Engineer: How does a helical minibinder grip a site where long, charged side chains mix with small hydrophobic patches and exposed backbone? The target is a DUF3568 family protein from an Armatimonadota bacterium.

Target sequence: MKWTGWLAVTTVTILLLSGTGHAADVYCGSMRCFEVKIAAGGHSAQARADRAMNVLNQYLGGKTGKFTLRTKRSHVEVLLNGDLLVTVTTADVRAAQSQSTRALAGSWRAALSRAFEATKAQK

Starting binder, 89 residues: SPEELFEEFKKKAEEILEEAKKKKLDSDELIKADNEVQELMYKFKEKVEKLPAPTEEEKERQKEIIRKGMEVGEKISEEIFKLIEEAEQ

Co-folded model of the target and the binder:
């Protein structure tokens, strides 16, 4: 399962070449956390998802995974141990039909925390 | 004991949620409240993990208490999340 999850991340290039569209899933191990539906901040949905997964993988090797939110004027940052994992924008809110950047960010952070802890427990 | 640490965390986290409801915090204040709950939850987990567990039974009890505490923290964050949605209507 973890091996397959790694393989899936490695084959993301193939999915991008196959035209999987604008959305990209963020995985922690084998667990899907949330979907990045659109491009934002000059980065494709896949690039944003890839960065988030890179940050997750950086800490899965044994460190505590503390997920917090940092509010800015027009967006909310989701942080893992102080490192920026993903930015929730008003465009994300519209695409997800959410109430606000704060509400959507809370949802993403909750999914990340659950998945991170579950993935670490599998060892 | 792991149970004492759990009850201490749970009490503090519930107090944060109750104060948030009582004071009708705005969404920025609610985010700070949620960050505080997250900090308490992870400190609780760390404290339990540092306790001696000389038997497999004690190790399993520690794991179960941590799991229950993470569940409590998640539920309290979900409640704060609902308050954020209400505050931003």
């Amino acid at each position: 399962m973890k091996w397959t999850g790694w393989l899936a991340v490695t084959t993301v290039t193939i999915l991008l070449l196959s035209g999987t569209g604008h959305a990209a899933d963020v995985y922690c191990g084998s667990m899907r956390c949330f979907e990045v539906k659109i491009a934002a901040g000059g980065h494709s949905a896949q690039a944003r998802a890839d960065r988030a997964m890179n940050v997750l993988n950086q800490y899965l090797g044994g460190k505590t995974g503390k997920f917090t939110l940092r509010t800015k004027r027009s967006h909310v940052e989701v942080l893992l141990n102080g490192d920026l994992l993903v930015t929730v924008t008003t465009a994300d809110v519209r695409a997800a039909q959410s109430q606000s950047t704060r509400a959507l960010a809370g949802s993403w952070r909750a999914a990340l925390s659950r998945a991170f802890e579950a993935t670490k427990a599998q060892k | 004991s792991p149970e004492e640490l759990f009850e201490e965390f749970k009490k503090k986290a519930e107090e944060i949620l109750e104060e948030a409801k009582k004071k009708k915090l705005d969404s920025d204040e609610l985010i700070k409240a949620d960050n505080e709950v997250q900090e308490l939850m992870y400190k609780f987990k760390e404290k339990v993990e540092k306790l001696p567990a000389p038997t497999e039974e004690e190790k399993e009890r520690q794991k179960e208490i941590i799991r229950k505490g993470m569940e409590v923290g998640e539920k309290i964050s979900e409640e704060i999340f609902k308050l954020i949605e209400e505050a931003e209507q």

Analyst: It has to match both charge and shape, here using its second and third helices. All the structures and binding changes are computed predictions, not measurements.

Engineer: Take M70N with E74M, on binder helix 3. M70 rests against target E117, while E74 only grazes target R114.

Analyst: Computed binding goes up sharply, and this variant becomes the incumbent. N70 keeps the E117 contact and hydrogen-bonds to target S113, including its backbone. M74 lies against A110, S113 and R114 on the target helix. Binder K45 and E71 gain salt bridges to target E117 and R114, respectively, although binder N35 and Y42 each lose a hydrogen bond. A closer fit along the target helix probably helps, but neither mutation can take the credit alone.

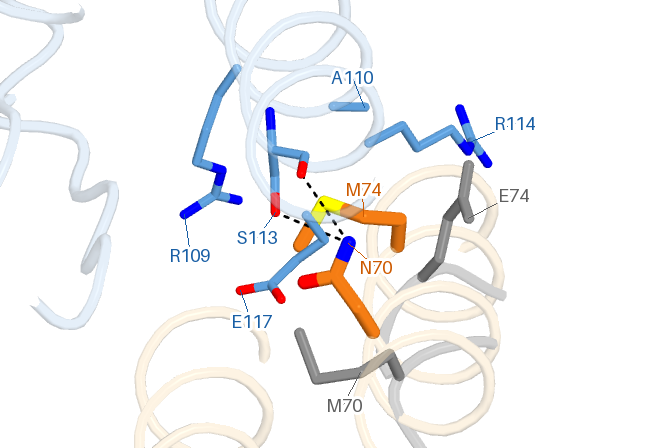
E74M and M70N near target R109, A110, S113, R114 and E117, with old side chains gray, new ones orange and target residues blue. Each close-up shows one of several predicted models, with close polar atoms joined by dashes; some don't hold up in repeat predictions, and the text doesn't count them.

Engineer: What about Y42F with N70M? Y42, on helix 2, covers the target loop from T64 to K66 and hydrogen-bonds to the backbone of G65 and F67. N70 meets target S113 and E117.

Analyst: The pair ranks far lower than the incumbent, with no reliable placement on the target. Phenylalanine lacks the tyrosine hydroxyl and methionine lacks the asparagine amide, so lost hydrogen bonding at either position is a plausible cause.

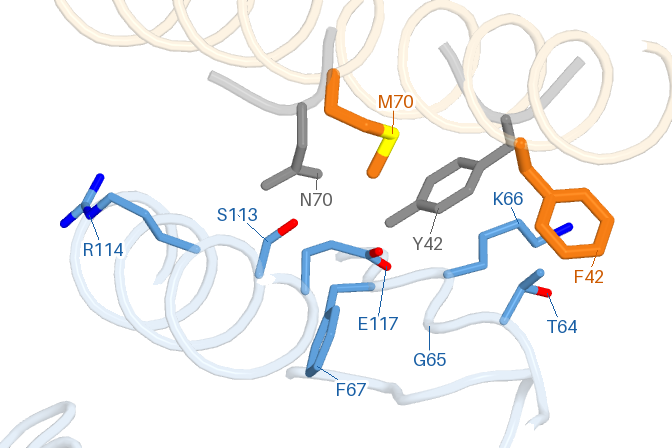
Y42F and N70M with target T64 to F67, S113 and E117.

Engineer: And Y42E alone, replacing that ring against the target loop with an acid?

Analyst: Predicted binding is greatly reduced. E42 still touches target G65 and K66, but the T64 contact and the backbone hydrogen bonds disappear. Binder N70 also loses its bond to the S113 backbone. Even beside a lysine, negative charge seems a poor substitute for a broad aromatic side chain.

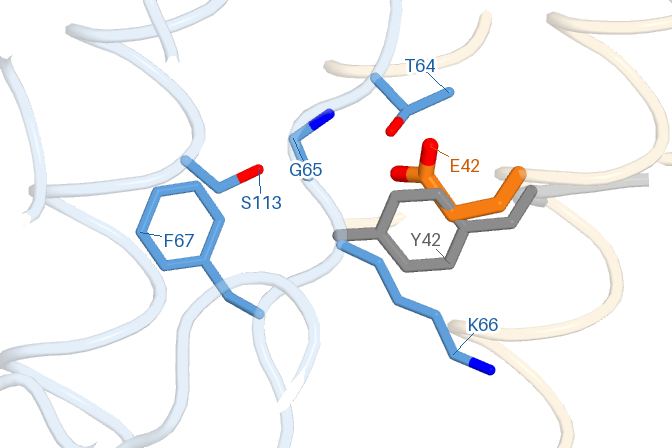
Y42E beside target T64, G65, K66 and F67.

Engineer: How do S27Q and E71Q fare together? S27 hydrogen-bonds to target R102, and E71 forms a salt bridge with target R114.

Analyst: They are predicted to destabilize the complex severely. Q27 hardly reaches R102, Q71 has no lasting partner, and binder D28 loses its salt bridge to R102. Weaker pairing with both arginines could explain it, though the two effects cannot be separated.

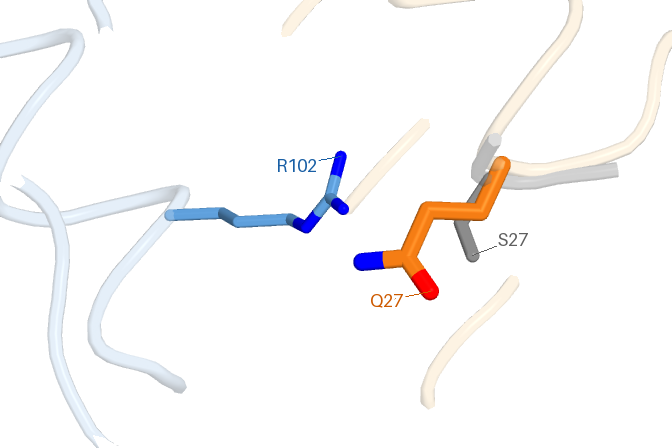
S27Q next to target R102.

Engineer: Consider Y42K with K45N. The tyrosine sits on the target loop, and K45, a turn along helix 2, pairs with target E117.

Analyst: Computed binding goes down steeply, and no dependable bound arrangement emerges. With no new contacts to read, I can only infer that giving up the ring and the partner for E117 together leaves this end of the helix poorly anchored.

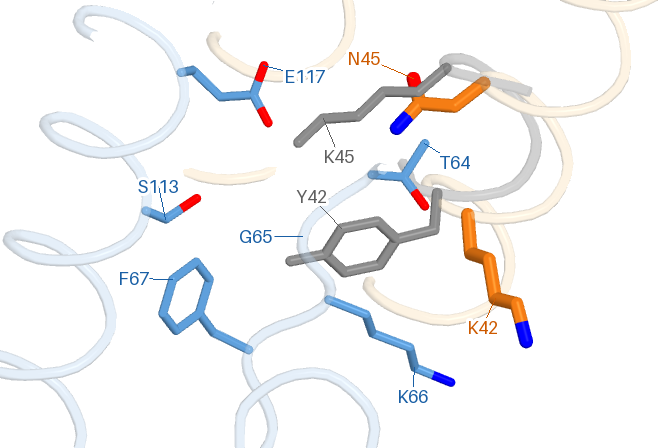
Y42K and K45N with target T64 to F67 and E117.

Engineer: What does S27L do by itself, where the serine hydrogen-bonds to target R102?

Analyst: It is expected to hurt badly, and the binder's position becomes uncertain. Leucine is bulkier and has no polar group to offer the arginine. Glutamine here also belongs to a much lower-ranked variant, so a small residue may fit best.

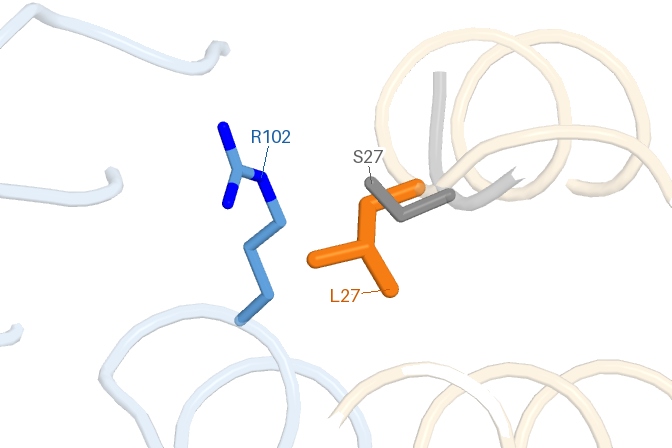
S27L next to target R102.

Engineer: E88, at the end of helix 3, has a salt bridge to that same R102. What happens with E88D?

Analyst: The variant ranks lower. D88 still makes the salt bridge, so the contacts do not explain the drop. The shorter side chain might reach the arginine with less favorable geometry.

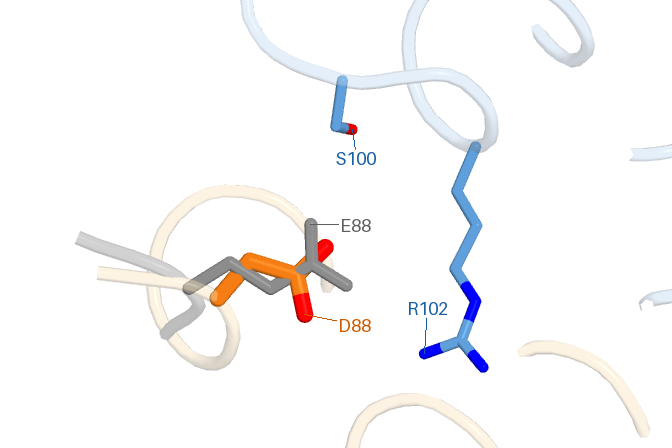
E88D with target S100 and R102.

Engineer: How about E39P? The glutamate, within helix 2, pairs with K66 on the target loop.

Analyst: Computed binding goes down a long way. P39 makes no consistent contact with the target. Proline removes the charge and also lacks the backbone NH that a helix uses for hydrogen bonding, so it may distort the binding helix too.

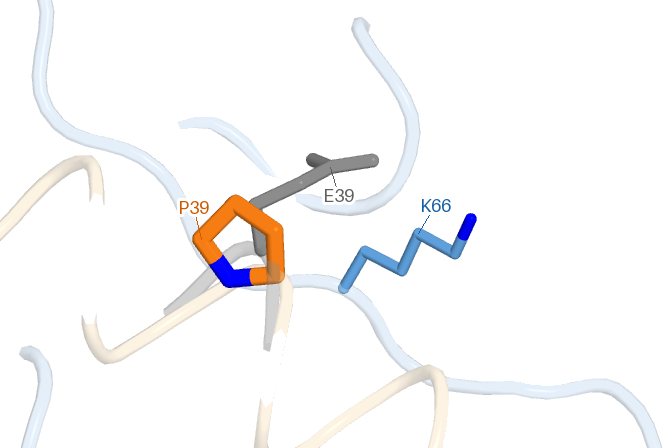
E39P near target K66.

Engineer: Suppose N70M comes with M74D. N70 bonds to target S113 and touches E117, while M74 covers target A110, S113 and R114.

Analyst: Predicted binding is strongly reduced, leaving no trustworthy docked structure. The amide at 70 is gone, and aspartate puts a short, charged group with poor helix propensity where methionine packs. Either could contribute.

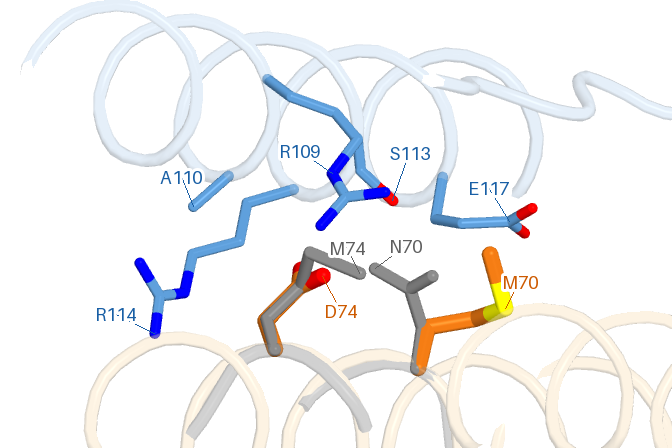
M74D and N70M, laid onto the earlier design's pose, with target A110, S113, R114 and E117.

Engineer: Also on helix 3, what about S77L with E78D? S77 hydrogen-bonds to target R109, and E78 touches target A110 while pairing with R114.

Analyst: That combination ranks far lower. L77 leans on R109 without the hydrogen bond, and D78 keeps the salt bridge but leaves A110. The binder shifts: its I31 and N35 gain contacts on the target strand, while Y42 loses its bonds to the target backbone. Extra bulk at 77 or shorter reach at 78 may force a poorer fit.

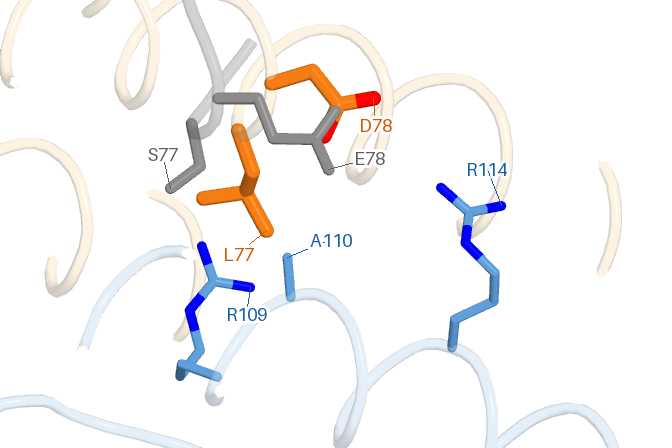
E78D and S77L with target R109, A110 and R114.

Engineer: E39R changes the acid that pairs with target K66. Where does that land?

Analyst: It is expected to hurt. R39 finds no stable contact, probably because a positive side chain cannot pair with lysine and may repel it. The penalty is smaller than with proline, consistent with arginine preserving the helix.

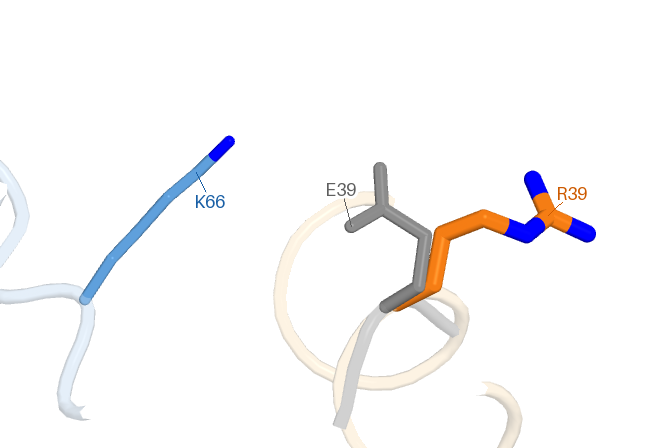
E39R near target K66.

Engineer: And M74R, at the methionine lying across target A110, S113 and R114?

Analyst: Predicted binding is improved, making this the incumbent, with N70 retained. R74 itself holds no persistent target contact. Binder I31 now meets L69 and T71 on the target strand, and N35 meets T68, while S27 and Y42 lose their hydrogen bonds to the target. The benefit may come indirectly from that strand packing, but the contacts at 74 do not explain it.

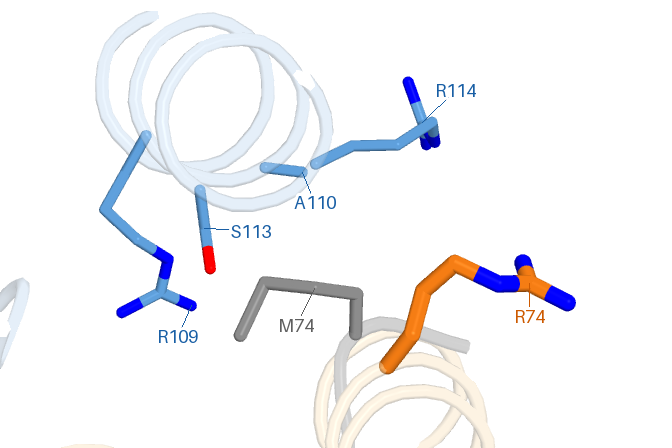
M74R with target R109, A110, S113 and R114.

Engineer: In this incumbent, E39 both lies against target K66 and forms a salt bridge with it. What does E39K do?

Analyst: It is predicted to destabilize the complex. K39 only brushes K66, and the salt bridge is gone. Proline, arginine and lysine all rank lower here, which suggests that the negative charge matters.

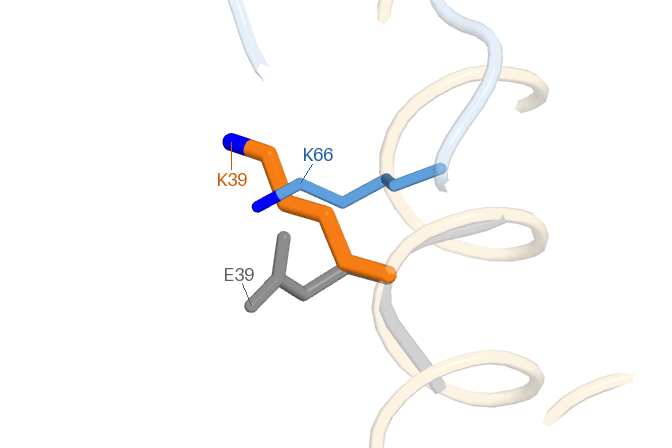
E39K near target K66.

Engineer: What about D28H? That aspartate, early in helix 2, is paired with target R102.

Analyst: Computed binding goes down. H28 gives up the salt bridge and just skims target T71. Packing also disappears between binder I31 and T71, and between binder E88 and R102. A mostly neutral histidine probably cannot hold the arginine as aspartate does.

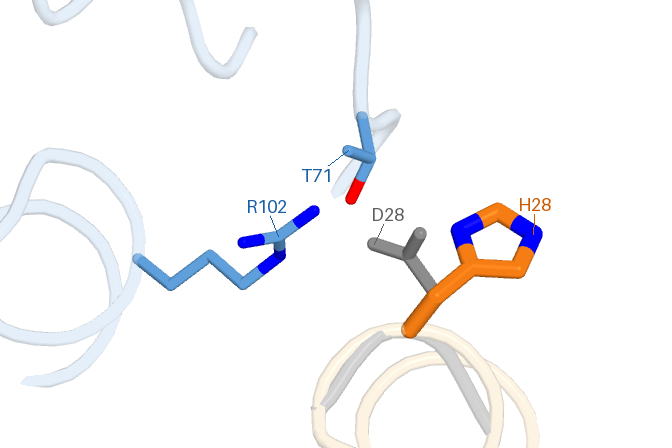
D28H with target T71 and R102.

Engineer: Take K45R with I84L. K45 has its salt bridge to target E117, and I84, on helix 3, scarcely reaches target R102.

Analyst: This variant ranks higher and becomes the incumbent. R45 keeps the salt bridge, lies against target T64 and E117, and hydrogen-bonds to the G65 backbone. L84 settles against target R102 and A103, although binder E88 loses its hold on R102. Arginine's broad guanidinium group seems to link the target's loop and helix, and leucine's different branching may fit better. The gain could come from either or both.

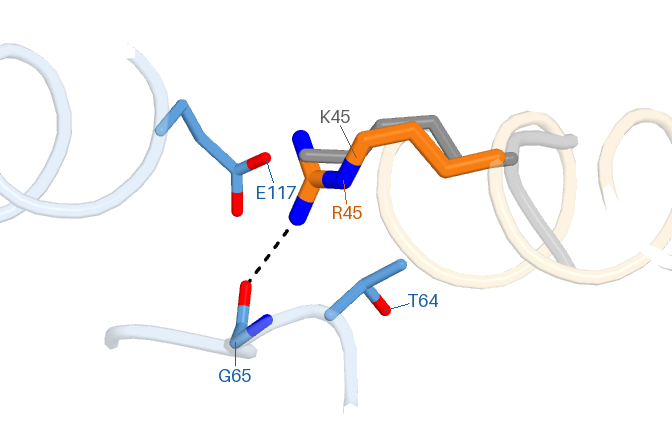
K45R with target T64, G65 and E117.

Engineer: How does I31V with F81V compare? I31, on helix 2, touches target L69, T71 and R102. F81, on helix 3, covers target L69 and G106.

Analyst: Predicted binding is reduced, so the incumbent stays. V31 keeps the same partners, while V81 touches G106 and S107 but no longer L69. Elsewhere, binder E39 loses packing on K66, and E88 trades its hydrogen bond to target S100 for simple contact. The smaller valines probably fill the space around L69 less well, though their individual costs are unknown.

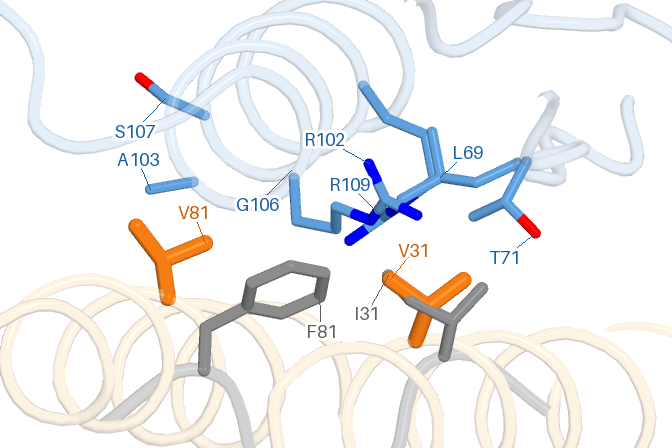
I31V and F81V with target L69, T71, R102, G106 and S107.

Engineer: Which design is best overall?

Analyst: The one carrying K45R, M70N, E74R and I84L relative to the start. It ranks far higher than the starting binder, and its interface is predicted with confidence.

Its sequence: SPEELFEEFKKKAEEILEEAKKKKLDSDELIKADNEVQELMYKFREKVEKLPAPTEEEKERQKEIIRKGNEVGRKISEEIFKLLEEAEQ

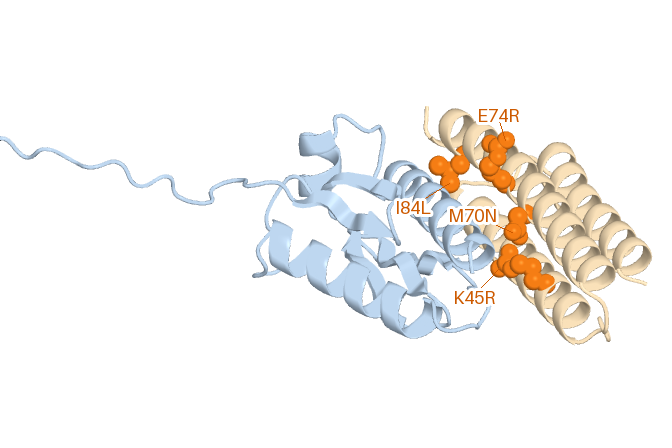
The whole final complex, with the target pale blue, the binder pale orange and side chains that differ from the start as orange spheres.

Engineer: So what does this target want from a binder?

Analyst: The predictions favor acids facing its basic residues, most clearly binder D28 at target R102 and E39 at K66. Binder D34 pairs with target R109, and N35 bonds to the L69 backbone, though no variant tests either. The hydrophobic contacts appear to suit substantial side chains: binder I31 and F81 around target L69, and L84 against R102 and A103.

Toward the target loop and E117, the predictions favor tyrosine at binder position 42, arginine at 45 and asparagine at 70, with the evidence for 45 and 70 coming from paired mutations. Arginine outranks methionine at 74, and glutamate outranks aspartate at 88, both without a clear contact to explain it. Serine looks safest at 27 and 77. The changes to avoid, by these predictions, are bulk at those serines, proline or positive charge at 39, losing the acid at 28 or the tyrosine at 42, and shrinking 31 and 81 together.